Scientist: What surface does this minibinder cover on the Rhodovulum gene transfer agent family protein?

The target sequence is MANRERGEVGARFRGEDIALVLDFNAICALEDHYDEDIDTVLARLDSAGGKRRARARDLRRVVLELMRASRPSTTEADAGDFITETGLGALPDLLGRVIAASRMVASDEAPSPEDPARPPETGAA

The starting binder, 65 residues long, is SISLEEFMRRVKAEARRWAEAALEEEARERNAAGEGAGPPTEEDILIVGTLQAFVDVVRAKRAAQ

A model of the two together, with the target as the first chain:
């Protein structure tokens, strides 16, 4: 069942339909994993601002929590296999669609695709 | 206005440039410290670039409020 009204984005995994969604639980799971609020999590993943560069395990964690929103039993190995099967080159578009569909990332509904905000200056030096 | 696809094309290209620059800077810092670092691999660039694009799109969505 396609639940676009719930911010779900369909994908294929091993011949099956799955859903990815960035919902409240996914945000909480990311915060729990890093023991930081979501803004600080984003800053840690930001290659331009952090002392620790984001790694493959960070990408796997983000993907895992998007998958767990619809399939709570998803393992780290499943998320890694999904990345391999989907291909690193295709992930940015997929994740972009997930974020665009998400109702929990912004205080308003969805970002304007017309003229998305310029990469903001961060407060980090 | 631009379409979501054109927005994503721009974000991907910018995120990749930032990923390359960040990884090259890290390699320079490790070489200056005597640790010996090779140039970034395409896989590293894709991994870091994908996360950078994720961060950039999330931030753009939040800033559009």
């Amino acid at each position: 069942m396609a639940n676009r009204e719930r911010g779900e984005v369909g994908a294929r995994f091993r011949g099956e339909d799955i859903a990815l969604v960035l919902d409240f639980n996914a945000i909480c799971a990311l915060e729990d994993h890093y023991d930081e609020d979501i803004d600080t999590v984003l800053a840690r993943l930001d290659s331009a601002g952090g002392k620790r560069r984001a790694r493959a395990r960070d990408l796997r964690r983000v993907v895992l929590e998007l998958m767990r929103a619809s399939r709570p039993s998803t393992t780290e190995a499943d998320a890694g296999d999904f990345i391999t099967e989907t291909g690193l080159g295709a992930l940015p578009d997929l994740l972009g669609r997930v974020i665009a569909a998400s109702r929990m990332v912004a205080s308003d509904e969805a970002p304007s695709p017309e003229d998305p905000a310029r990469p903001p200056e961060t407060g980090a030096a | 206005s631009i379409s979501l696809e054109e927005f994503m094309r721009r974000v991907k290209a910018e995120a990749r440039r930032w990923a390359e620059a960040a990884l090259e800077e890290e390699a320079r810092e490790r070489n200056a410290a005597g640790e010996g670092a090779g140039p970034p691999t395409e896989e590293d660039i894709l991994i870091v670039g994908t996360l950078q694009a994720f961060v950039d799109v999330v931030r753009a969505k939040r800033a559009a409020q």

Colleague: It covers a mostly helical, hydrophobic patch edged with aspartates and arginines. The binder's second helix lies along it, and the first adds contacts to one side. All structures and binding outcomes here are computed estimates, with none measured.

Scientist: Each round builds on the best design so far, the parent. How does V55R fare?

Colleague: It is a large predicted loss. The binder's Val55, in helix 2, rests against target Leu42, Leu45 and Asp46. Arginine forms a salt bridge with Asp46 but leaves Leu45, and the binder shifts. A long, charged side chain probably fits poorly among these leucines.

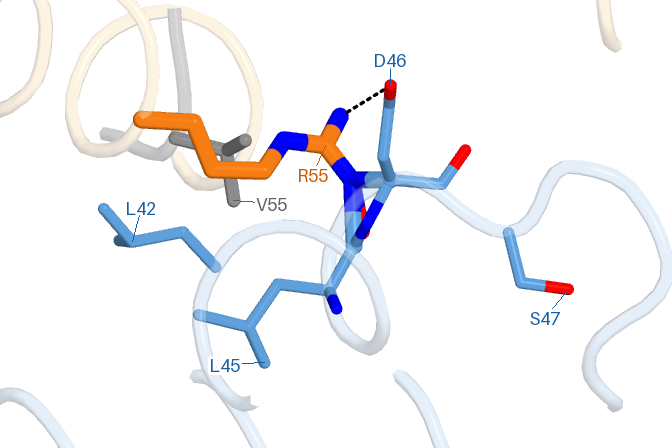
V55R is shown with the old side chain gray, the new one orange, and target Leu42, Leu45, Asp46 and Ser47 blue. These views use one predicted model apiece and draw its polar contacts as dashes; the text follows the consensus of the predictions, so the two can differ.

Scientist: What about K61I, near that helix's end?

Colleague: The score is essentially unchanged, so the parent stays. Lysine hydrogen-bonds to the target backbone at Ile99, Ala100 and Ser102, whereas isoleucine only grazes Ile99 and Pro111 in a shifted pose. Those bonds appear dispensable.

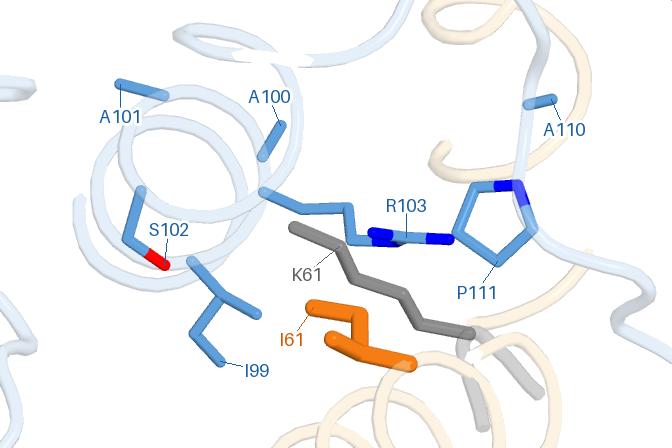
K61I appears with target Ile99, Ala100, Ser102 and Pro111.

Scientist: And V57L, one turn earlier?

Colleague: That is superior by the score and becomes the parent. Both side chains touch target Ile99. The longer leucine may fit against it more snugly, though it gains no new partner.

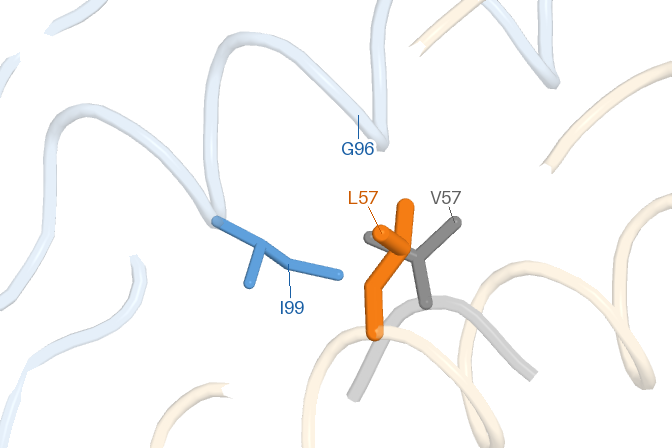
V57L is shown beside target Gly96 and Ile99.

Scientist: What does T50M do?

Colleague: It is expected to give a weaker binder and is dropped. The binder's Thr50, in helix 2, meets target Leu59, Leu91 and Pro92. Methionine also reaches Leu88 and Leu95, but binder Leu46 loses target Gly89, and binder Val58 loses target Ile99. The extra bulk may disturb how the helix sits.

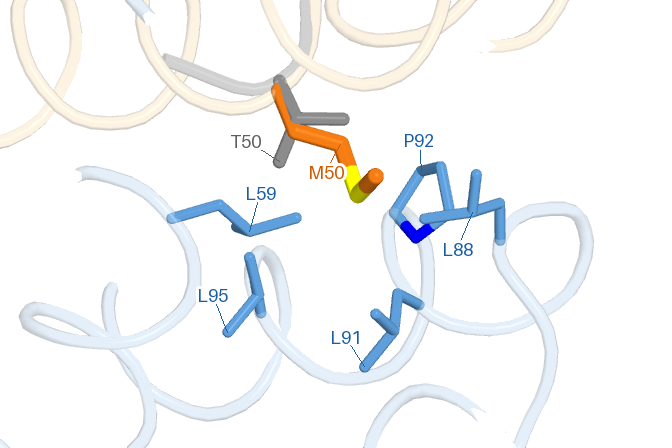
T50M appears among target Leu59, Leu88, Leu91, Pro92 and Leu95.

Scientist: How about W18R, in helix 1?

Colleague: It brings a predicted gain and is carried forward with V57L. Tryptophan has no lasting target contact, while arginine forms a salt bridge with target Asp46. Binder Leu51 also picks up target Leu45. Unlike V55R, this substitution reaches the aspartate without sacrificing interface packing, which probably explains the difference.

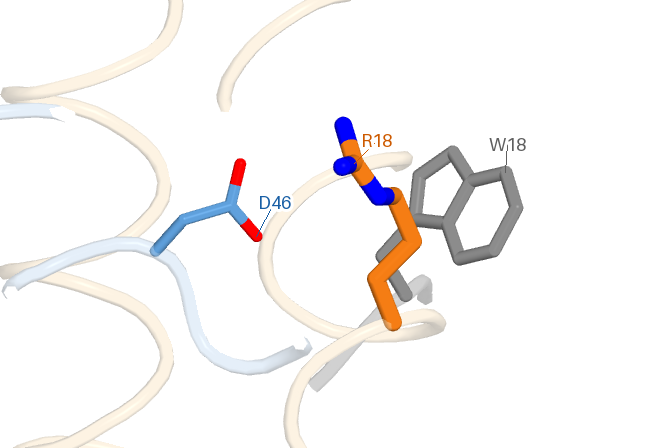
W18R is shown with target Asp46.

Scientist: Back in helix 2, what comes of V58I?

Colleague: It scores level with the parent and is not kept. Isoleucine retains valine's contacts with target Leu42 and Ile99 and adds Leu22. There seems to be room for an extra methyl group, but little reward.

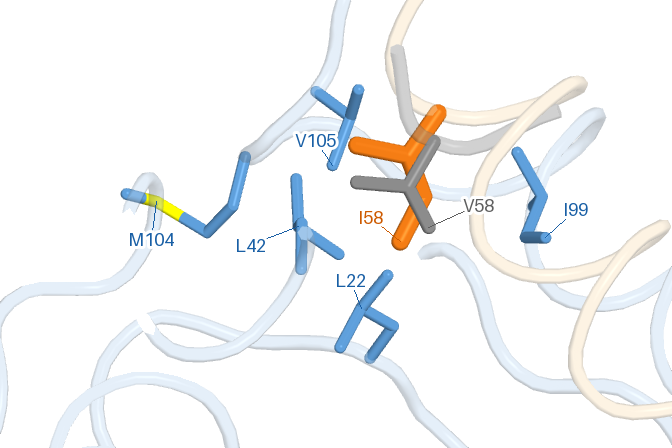
V58I appears with target Leu22, Leu42 and Ile99.

Scientist: And F54E?

Colleague: The variant is far inferior by the score. The binder's Phe54 sits mid-patch against target Leu45, Val62, Leu95 and Ile99. With glutamate, no reliable bound arrangement is predicted, so its contacts are unknown. Burying a charge in place of an aromatic ring is likely costly.

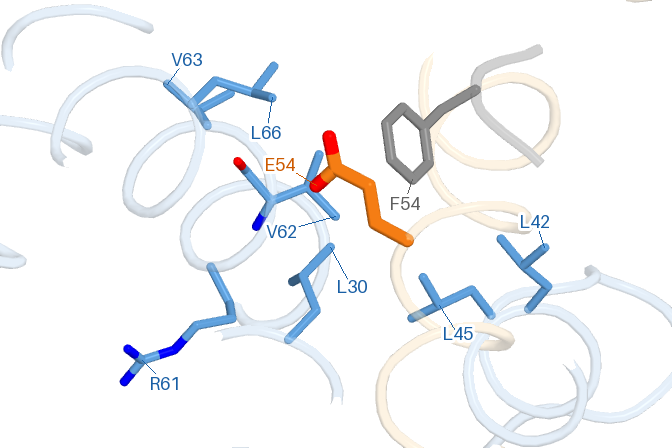
F54E is laid onto the parent's pose, near target Leu42, Leu45 and Val62.

Scientist: What happens with R59L?

Colleague: Predicted binding holds steady, and the parent stays. Leucine keeps this helix 2 position's contact with target Leu42 but gives up the salt bridge to Asp46. Binder Arg18 also pairs with that aspartate, perhaps making this bridge redundant.

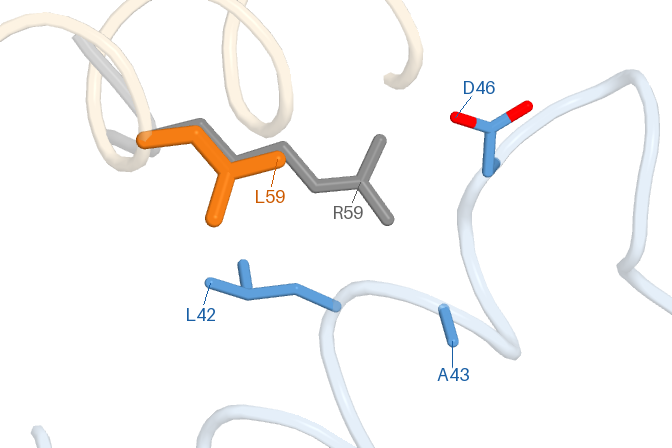
R59L is shown beside target Leu42, Ala43 and Asp46.

Scientist: And E35Q, in the loop between the binder's helices?

Colleague: It makes no appreciable difference to the score and is left out. Neither side chain steadily touches the target, so the charge probably matters little there.

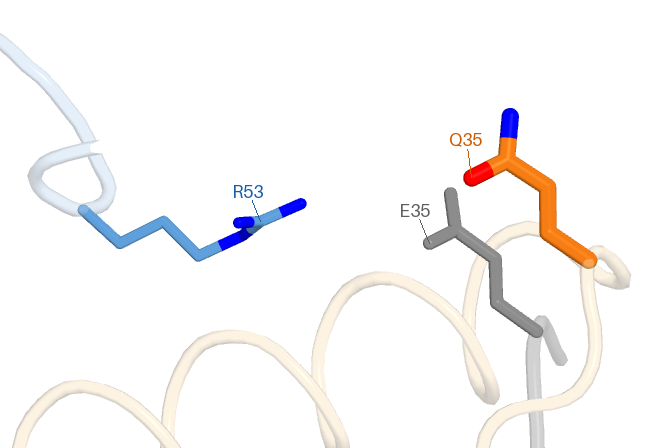
E35Q appears with target Arg53.

Scientist: How does K61L compare?

Colleague: It roughly ties by the score, so lysine remains. Leucine trades the hydrogen bonds to the target backbone for nonpolar contact with Ile99 and Val105. Together with K61I, this suggests a tolerant position.

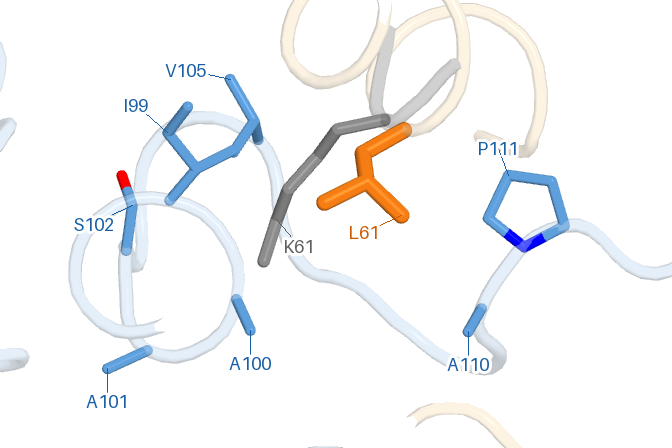
K61L is shown with target Ile99, Ala100, Ser102 and Val105.

Scientist: What about L51F, in helix 2?

Colleague: A much weaker binder is expected. Phenylalanine touches target Leu45, Asp58 and Leu59, just as leucine does, but the binder moves. Its Gln52 loses hydrogen bonds to target Ser47, and its Val48 leaves target Arg55. New contacts elsewhere apparently cannot compensate for a ring that may be too bulky.

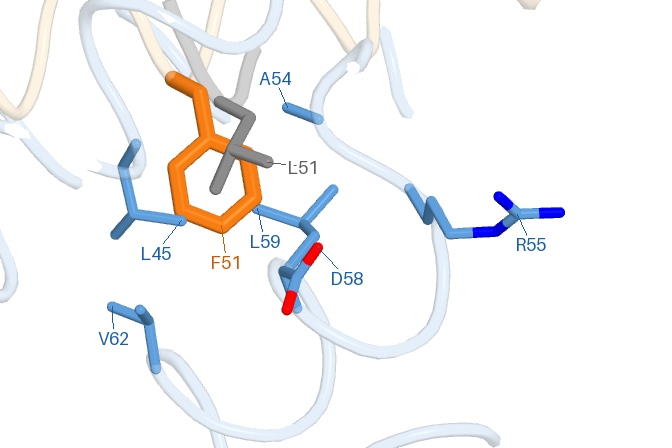
L51F appears among target Leu45, Arg55, Asp58 and Leu59.

Scientist: What does T50M do now that the parent carries Arg18?

Colleague: In this round the predicted loss is large. Methionine again adds target Leu88 and Leu95 to threonine's partners, and binder Leu46 again loses target Gly89. The binder also loses Leu51's contact with target Leu45 and Gln52's bond to the backbone of target Ser47. Crowding would fit both rounds.

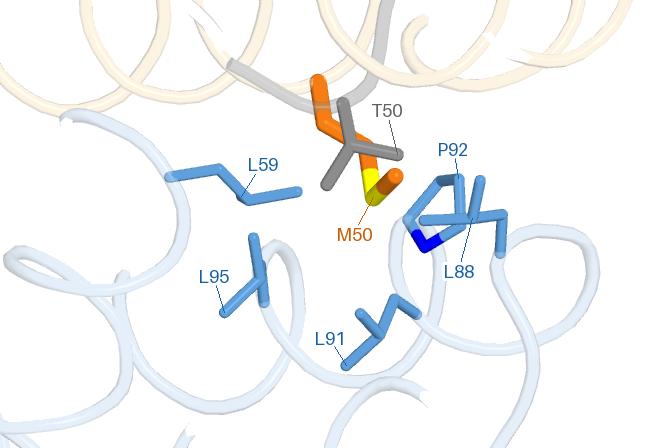
T50M is shown with target Leu59, Leu88, Leu91, Pro92 and Leu95.

Scientist: And Q65R, at the binder's C-terminus?

Colleague: There is no clear predicted change, so glutamine stays. The contact moves from target Val105 to Ala106, and the new charge finds no salt bridge.

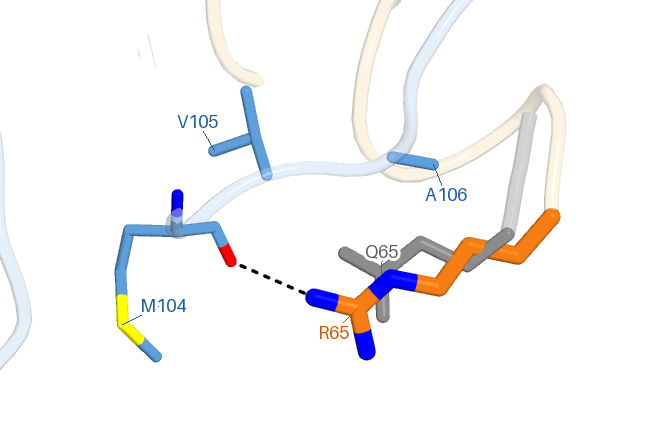
Q65R appears beside target Met104, Val105 and Ala106.

Scientist: How does R30H fare, in helix 1?

Colleague: It is inferior by the score. The binder's Arg30 lies near the like-charged target Arg53, and histidine makes no stable contact, so the local picture does not explain the result. The cost may be indirect, since binder Gln52 loses its bonds to target Ser47 and binder Leu51 leaves target Leu45.

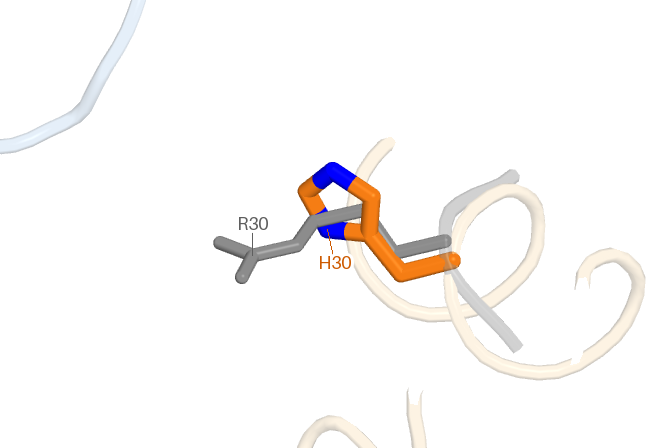
R30H is shown with the parent laid onto the new pose and no target residue close enough to draw.

Scientist: What about E43W, early in helix 2?

Colleague: The two designs score alike, and glutamate is retained. Either side chain leans on target Leu88, and the large ring finds no additional partner.

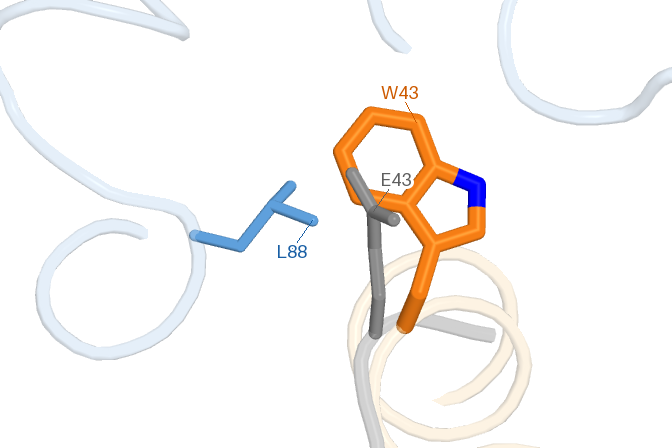
E43W appears with target Leu88.

Scientist: And I47L, a turn further along?

Colleague: Expected binding is about the same, so the parent stands. Leucine keeps isoleucine's contacts with target Arg55, Ala56 and Leu59 but loses Leu88. Either branching pattern seems acceptable.

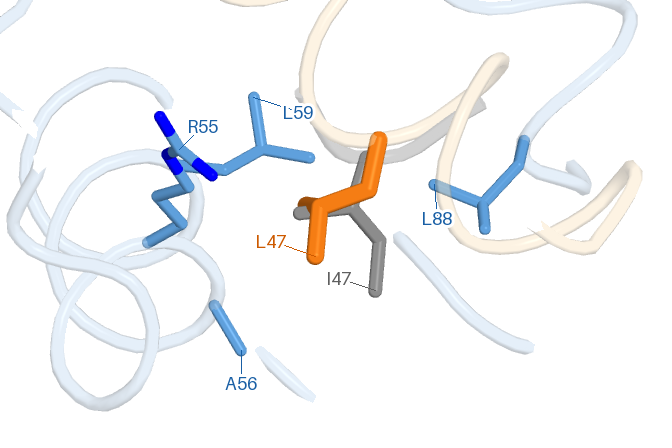
I47L is shown among target Arg55, Ala56, Leu59 and Leu88.

Scientist: Which design is best overall?

Colleague: The one carrying V57L and W18R, which is far superior to the start by the score and has a confidently predicted interface.

Its sequence is SISLEEFMRRVKAEARRRAEAALEEEARERNAAGEGAGPPTEEDILIVGTLQAFVDLVRAKRAAQ

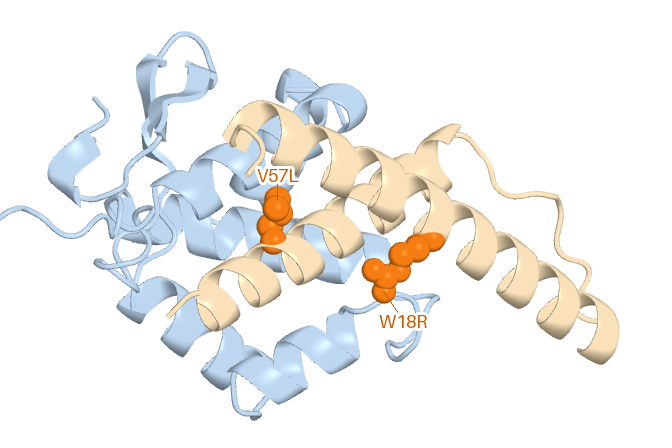
The whole final complex shows the target in pale blue and the binder in pale orange, with the V57L and W18R side chains as orange spheres.

Scientist: So what does this target want from a binder?

Colleague: The predictions favor a helix with a closely fitted hydrophobic face. On the binder, that means aromatic Phe54 at the center, compact Thr50, aliphatic Leu51 and Val55, and leucine at position 57 against target Ile99. At the rim, they favor binder Arg18 pairing with target Asp46, and arginine over histidine at binder position 30, for unclear reasons. The bonds from binder Gln52 to target Ser47 may be worth preserving, though no substitution isolates them.

Binder positions 35, 43, 47, 58, 59, 61 and 65 tolerate the substitutions tried, without benefit. What the predictions disfavor is charge at positions 54 and 55 and extra bulk at 50 and 51, even when the larger side chain touches more of the target.